# Designing a minibinder against a YlxR family protein

The target is a YlxR family protein from a Chloroflexota bacterium: MDKAAPKGAGPPHKHIPLRRCVSCGQRSPQRELVRIVRSPGGEVSVDLGRKKLPGRGAYLCRSPECWERAIKKDRLSFALKANVSPEDRQRLQEFALGQLAQAH

The starting design is a 92-residue minibinder: DRIKRIKREYKRLIEEVLRRGGIYYELELEVEYEDGKLEVLVWARDKKKKKGRVLPFDTIVIPVDSKDSKEIEREVEKAFRKIYREIRELVR

The two are predicted to dock like this:
Amino acid sequence: MDKAAPKGAGPPHKHIPLRRCVSCGQRSPQRELVRIVRSPGGEVSVDLGRKKLPGRGAYLCRSPECWERAIKKDRLSFALKANVSPEDRQRLQEFALGQLAQAH
Amino acid sequence: DRIKRIKREYKRLIEEVLRRGGIYYELELEVEYEDGKLEVLVWARDKKKKKGRVLPFDTIVIPVDSKDSKEIEREVEKAFRKIYREIRELVR
């Protein structure tokens, strides 16, 4: 049986980059997620640009539940392999609050 | 290509370590090169549980400002080797 794979059987989106939310584990297109990054100096921040900052990262849904769990339950520390400082945690909480109030 | 082979080899190695530890995870290994940066991703999900826990073992972005495919391949292998060592420590 030497049947070649059917052409055009699936959509042309086979190369959509997917990422998993660190809180809920759902795979989504990465543009629908927010990346949290740990810099080489240890600072943890939101990676807002299309140019990913170097370092360990974690992706989060824009869902309030996912952000609360990630920040409150220390999920980010495990994903980033580092403690998230109180200052970084506060900045992440402020981002989540502003993001949710704006986006809906 | 060579990166697909590296991914396949490390998926096998990591899954063997997990299996020896009694852990039956489905591994997801992905590599993307974009904008002079390499992103290497390893996740695992426990296949025995319907609502299995997803463990983000590592997701790291590495600057590789060379378009030399051999340098990119070396960085991929180096990243997977580091991740492999970290997973061995976790399951000991």

The target site is rich in positive charge, from R19, R20, R27, R35, K52, R56 and K81, with nonpolar surface at V22, P54, Y59 and F78. The binder meets it with a three-stranded sheet, whose third strand pairs with the target backbone at G55 and G57. All structures and binding effects here are predicted by computation, and none is measured in a laboratory.

Each candidate is made from the best design so far, called the reference, and compared with it.

## 1. E28N, E39D, D58W and P63M

Will these substitutions let the binder engage the target more strongly? No, far less strongly, by prediction.

No reliable pose emerges. In the reference, binder E28, E39 and D58 all form salt bridges with basic target residues, so removing or shortening these acids may explain the loss. The starting design stays.

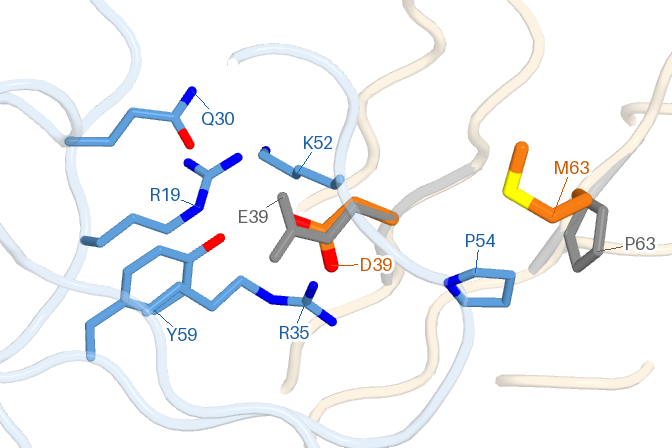
E39D and P63M are overlaid on the reference pose, with old side chains gray, new ones orange and target residues, including R19, K52 and P54, blue. Each close-up shows one of several predicted models, with close polar atoms joined by dashes; a bond that most other predictions lack is treated as absent in the text.

## 2. E30D, K37Y, R53P and F57Y

Does this candidate retain, exceed or fall short of the reference's binding? It is predicted to exceed it.

On the third strand, binder Y57 lies against target R20, whereas F57 made a backbone hydrogen bond to target K81. Binder Y37 keeps the contact with target K52, P53 grazes target F78, and D30 loses the salt bridge to target R27. Shedding positive charge may suit this basic site, though no substitution is isolated. All four carry forward.

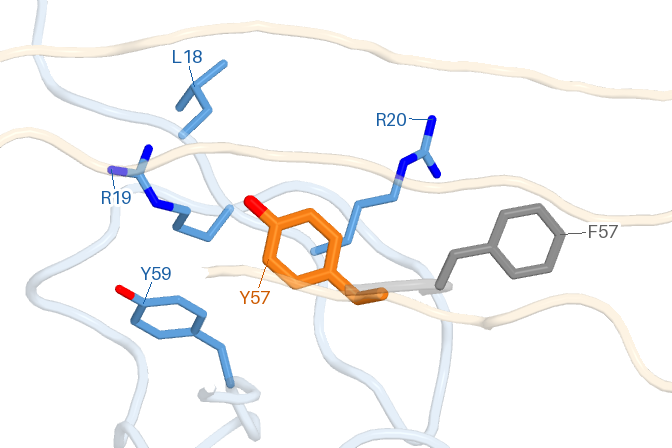
F57Y appears near target R19, R20 and Y59, with the old binder overlaid on the new pose.

## 3. E28Q, E32W, E39K and L41D

Can I make these substitutions without losing binding? No, predicted binding drops sharply.

The candidate has no dependable pose. It gives up acids that paired with target R19, R20, R27 and K52, and binder K39 probably puts a positive charge between target R19 and K52. The reference stands.

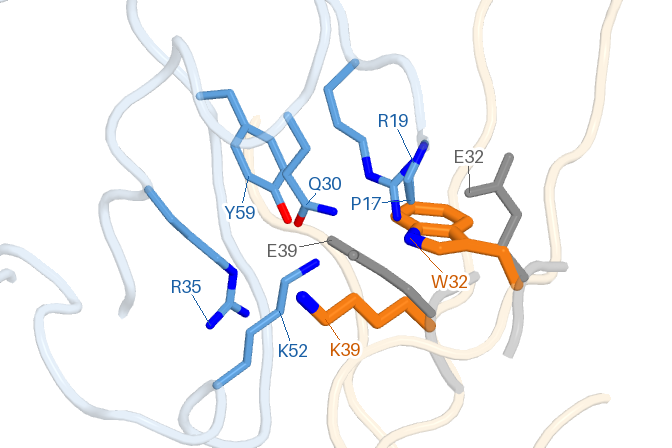
E39K and E32W are overlaid on the reference pose near target P17, R19 and K52.

## 4. E28D, E39N and L90I

Will this set strengthen the binder's hold? No, the modelled hold is weaker.

Binder D28 loses the salt bridges to target R20 and R27, apparently for lack of reach. Neutral N39 hydrogen-bonds to target K52 but gives up the glutamate's salt bridges and its contact with target Y59. On the second helix, I90 rests on target F78 as leucine did. None is kept.

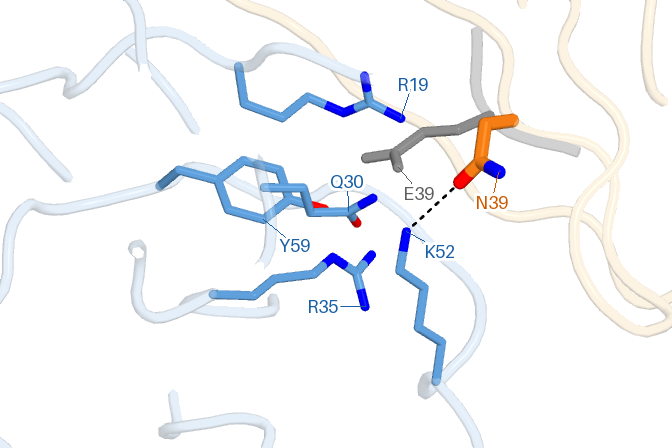
E39N is shown with target R19, K52 and Y59.

## 5. P53M and P63A

Does this pair match, beat or trail the reference? It trails in predicted binding.

Binder loop residue M53 contacts target V22, whereas proline grazed target F78. Binder A63 loses most of proline's contact with target P54. Removing both prolines may also loosen the backbone. The pair is dropped.

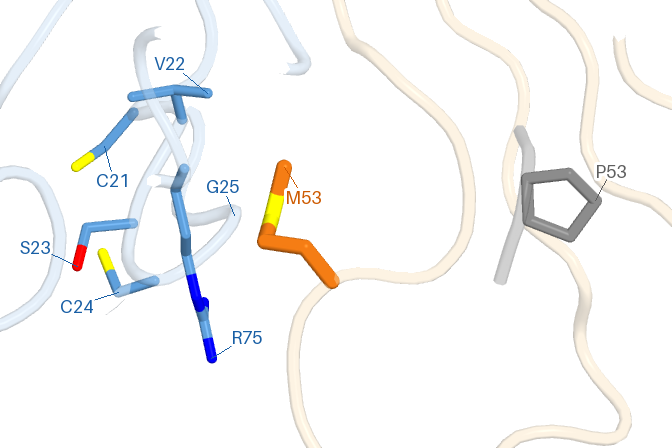
P53M appears near target V22 and R75, with the old binder overlaid on the new pose.

## 6. L41E and E86W

Can I introduce these two without sacrificing binding? No, binding is expected to drop.

Binder E41 gains a salt bridge to target R19, but binder E32 loses its own. On the second helix, W86 lies against target F78 and K81 and gives up the salt bridge to target R56. The added packing may not repay that loss, and the reference stays.

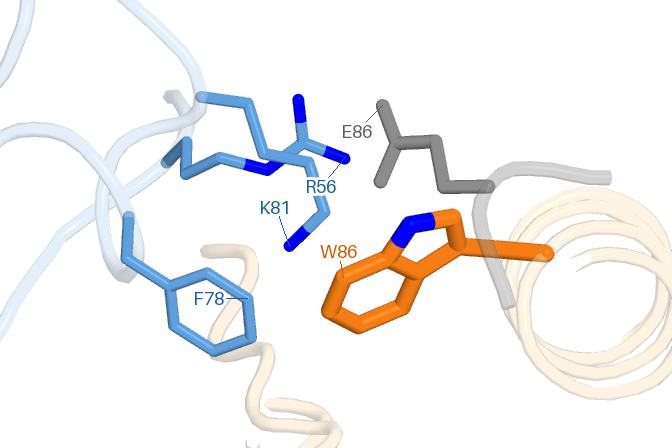
E86W is shown with target R56, F78 and K81.

## 7. Y37R and I60V

Will this pair make the binder engage more strongly? No, about as strongly, by prediction.

Binder R37 trades packing against target K52 for a hydrogen bond to its backbone, but sits near the like charge of target K51. These effects may cancel. Binder V60, like isoleucine, only brushes target G55 and R56. Neither is adopted.

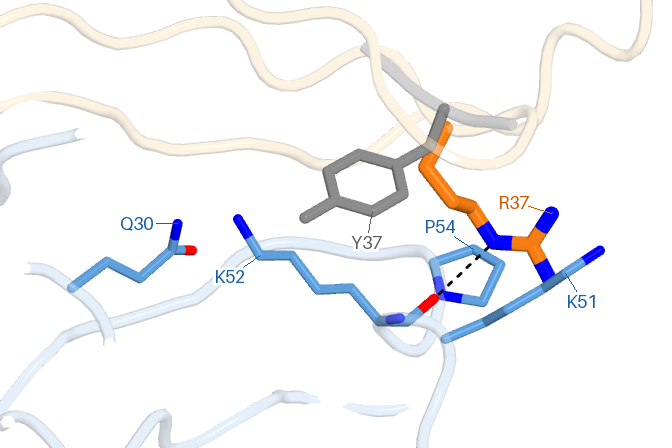
Y37R is shown with target K51, K52 and P54.

## 8. Y37W and I60V

Does this version retain, exceed or fall short of the reference's binding? It falls short in the prediction.

Binder W37 contacts target K51 and P54 instead of K52, while V60 remains peripheral. The previous candidate also carries I60V, so tryptophan appears less suitable than arginine here, perhaps because of its bulk. The reference is unchanged.

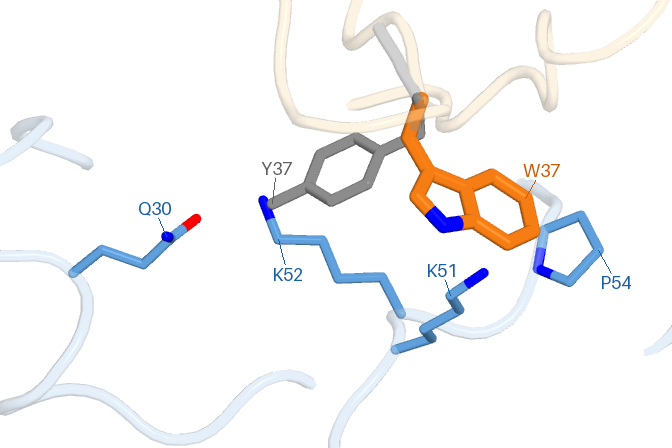
Y37W is shown with target K51, K52 and P54.

## 9. Y37M, L41Y and V54P

Can I order this candidate without worrying about losing binding? Yes, going by the prediction, binding should improve.

On the second strand, Y41 keeps leucine's contact with target R19 and adds a hydrogen bond to the backbone of target R20. The pose shifts, and binder D30 gains a salt bridge to target R19. Binder M37 moves from target K52 to K51 and P54, as tryptophan did, while the binder's own P54 grazes target F78, as valine did. Y41 is a plausible but unproven contributor. All three carry forward.

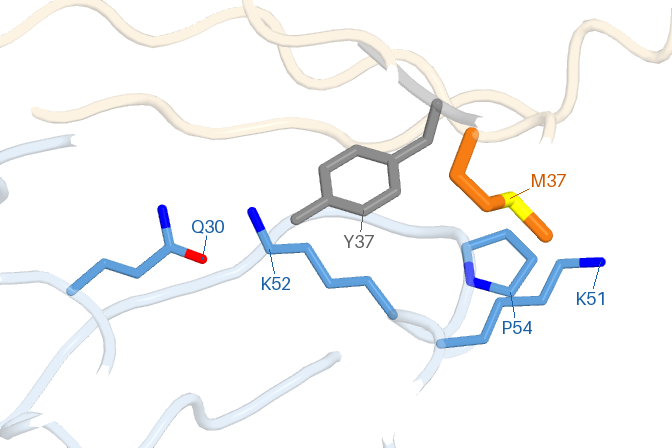
Y37M is shown with target K51, K52 and P54.

## 10. M37Q, Y41F and V61K

Will these substitutions tighten the interaction? No, it is computed to be far weaker.

Binder V61 nestles among target R35, K52, L53 and P54. Lysine keeps the backbone pairing but loses some packing and brings positive charge beside target R35. Binder F41 lacks the hydroxyl that bonded to target R20, Q37 moves to target K52, and the pose shifts. Repulsion and the lost bond may both matter. The reference holds.

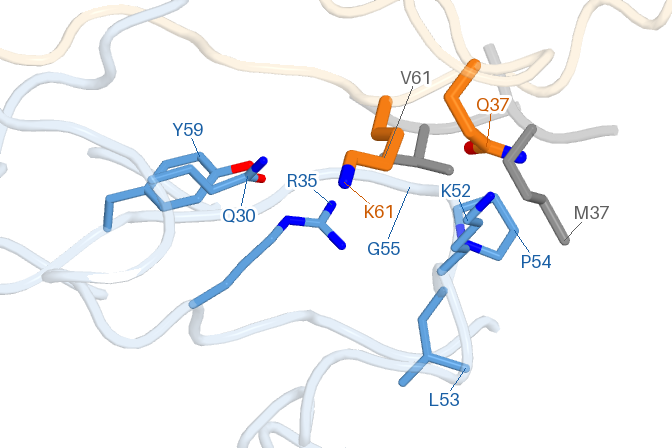
V61K and M37Q are shown with target R35, K52, L53 and P54.

## 11. E28V and E39D

Does this pair equal, surpass or fall below the reference? Its predicted binding falls below.

Binder V28 loses the salt bridges to target R20 and R27. Binder D39 still pairs with target R19 and K52 but no longer reaches target Y59, suggesting that length matters alongside charge. Both glutamates stay.

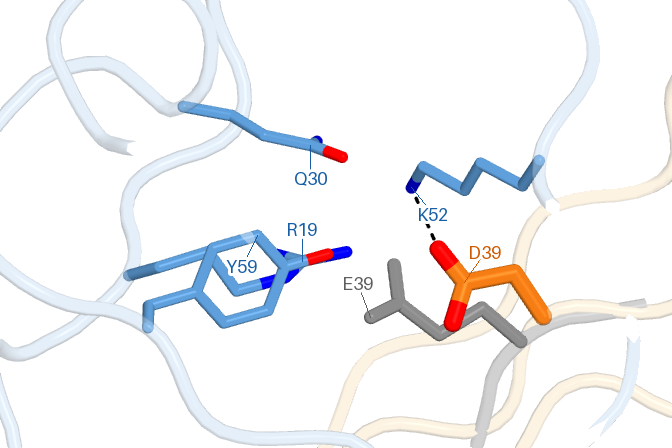
E39D is shown with target R19, K52 and Y59.

## 12. T59S and I60L

Can I make these third-strand substitutions and keep binding? Yes, binding is predicted to improve.

Binder S59 preserves the backbone pairing with target G57 and adds hydrogen bonds to target R35. Binder L60 makes less contact with target R56 than isoleucine did, so the new polar bonds seem the likelier explanation. Both carry forward.

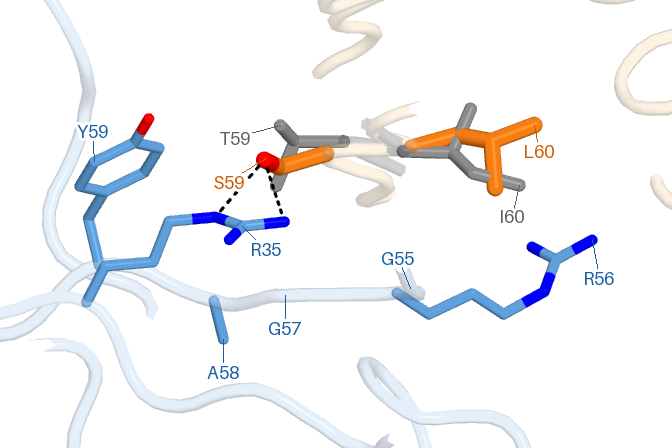
T59S and I60L are shown with target R35, R56 and G57.

## 13. L18A, D35G, V76A and K82I

Will this set let the binder engage more strongly? Yes, more strongly, as modelled.

Binder I82 removes a positive charge near target R56, plausibly easing repulsion, and binder L60 now settles against that arginine. Loop residue G35 loses most of aspartate's contact with target K51. Binder helix positions 18 and 76 make no lasting target contact before or after, so contacts cannot explain their role. All four are kept.

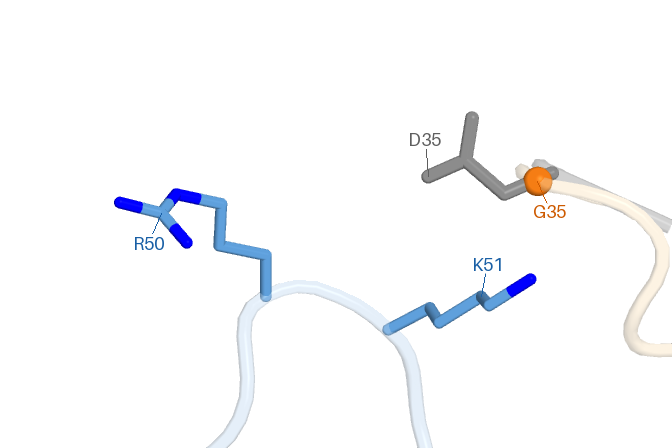
D35G is shown with target R50 and K51.

## 14. E26D, P54D, Y57W and E86F

Does this candidate retain, exceed or fall short of the reference's binding? It is expected to fall short.

Binder Y57 hydrogen-bonds to the backbone of target R20 and Y59 and lies against target V22, A58 and A79. Tryptophan keeps only the V22 contact. Binder F86 loses the salt bridge to target R56, D54 leaves target V22, and D26 loses a faint contact with target R20. The losses at 57 and 86 look most costly. Nothing carries forward.

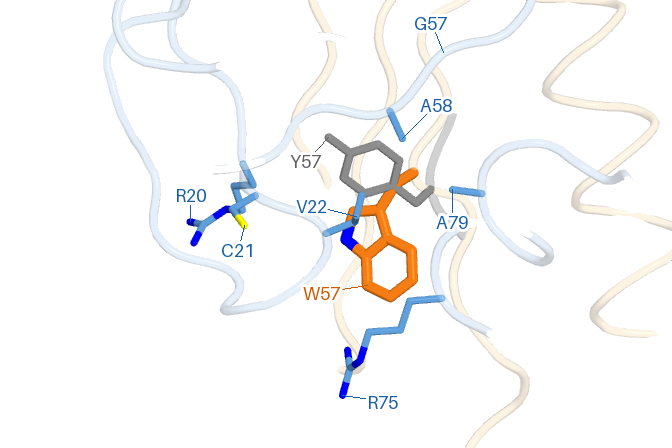
Y57W is shown with target R20, V22, A58 and A79.

## 15. L55D and E86D

Can I bring in these aspartates without losing binding? Yes, computed binding improves.

Binder loop residue D55 exchanges packing against target F78 for a backbone hydrogen bond to target R75. Binder D86 keeps the salt bridge to target R56 that both aromatic replacements lost. The extra negative charge at 55 may also suit the site. Both are adopted.

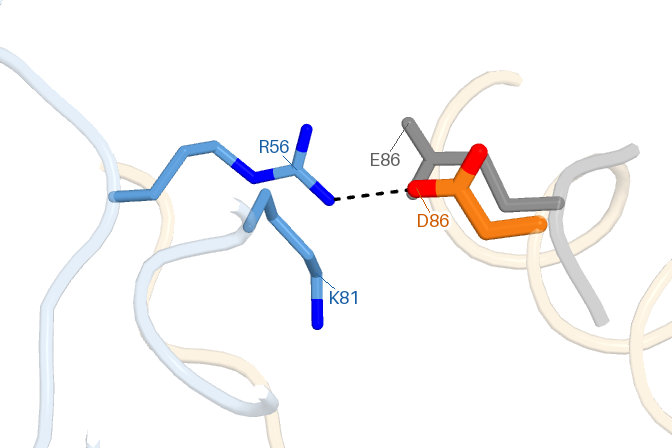
E86D is shown with target R56 and K81.

## 16. E26D, E39L, P54F and S59Q

Will these substitutions give a stronger grip? No, the predicted grip is far weaker.

No trustworthy pose emerges. Binder L39 cannot form glutamate's salt bridges, and Q59 may crowd the strand pairing near target R35 and G57. The effects at binder 26 and 54, previously beside target R20 and F78 respectively, are unclear. The reference remains.

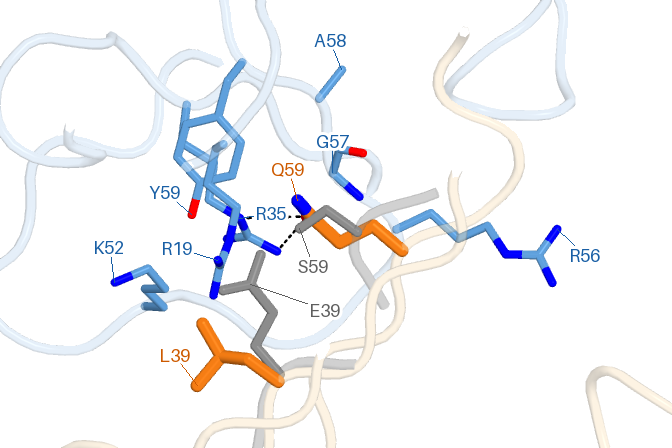
S59Q and E39L are overlaid on the reference pose near target R19, R35, K52 and G57.

## What does this target want from a binder?

The best design is candidate 15, predicted to bind far better than the start: DRIKRIKREYKRLIEEVARRGGIYYELELDVEYEGGMLEVYVWARDKKKKKGPPDPYDSLVIPVDSKDSKEIEREAEKAFRIIYRDIRELVR

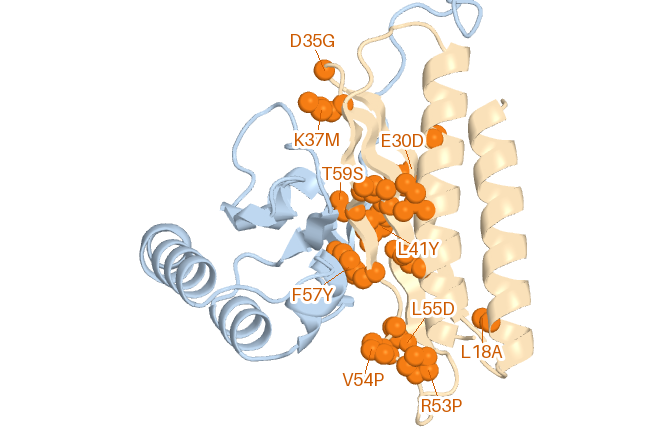
The final complex shows the target in pale blue and the binder in pale orange, with side chains that differ from the start as orange spheres.

The predictions favor acids facing the target's basic residues. Binder E28 pairs with target R20 and R27, binder D30, E32 and E39 with target R19, and binder D58 and D86 with target R56. Glutamate appears preferable at 28 and 39, while either acid serves at 86.

They also favor a third strand paired with the target backbone, with a small polar residue at binder 59 and a compact nonpolar one at 61. Binder tyrosines 41 and 57 combine packing with hydrogen bonds to the target backbone. Binder M37 and P63 cover target P54, and binder P54 and L90 cover target F78.

The predictions discourage removing or shortening binder E28 and E39, placing lysine at 39 or 61, using tryptophan at 37 or 57, and putting aromatics at 86. Because every candidate combines substitutions, these preferences for single positions remain inferences.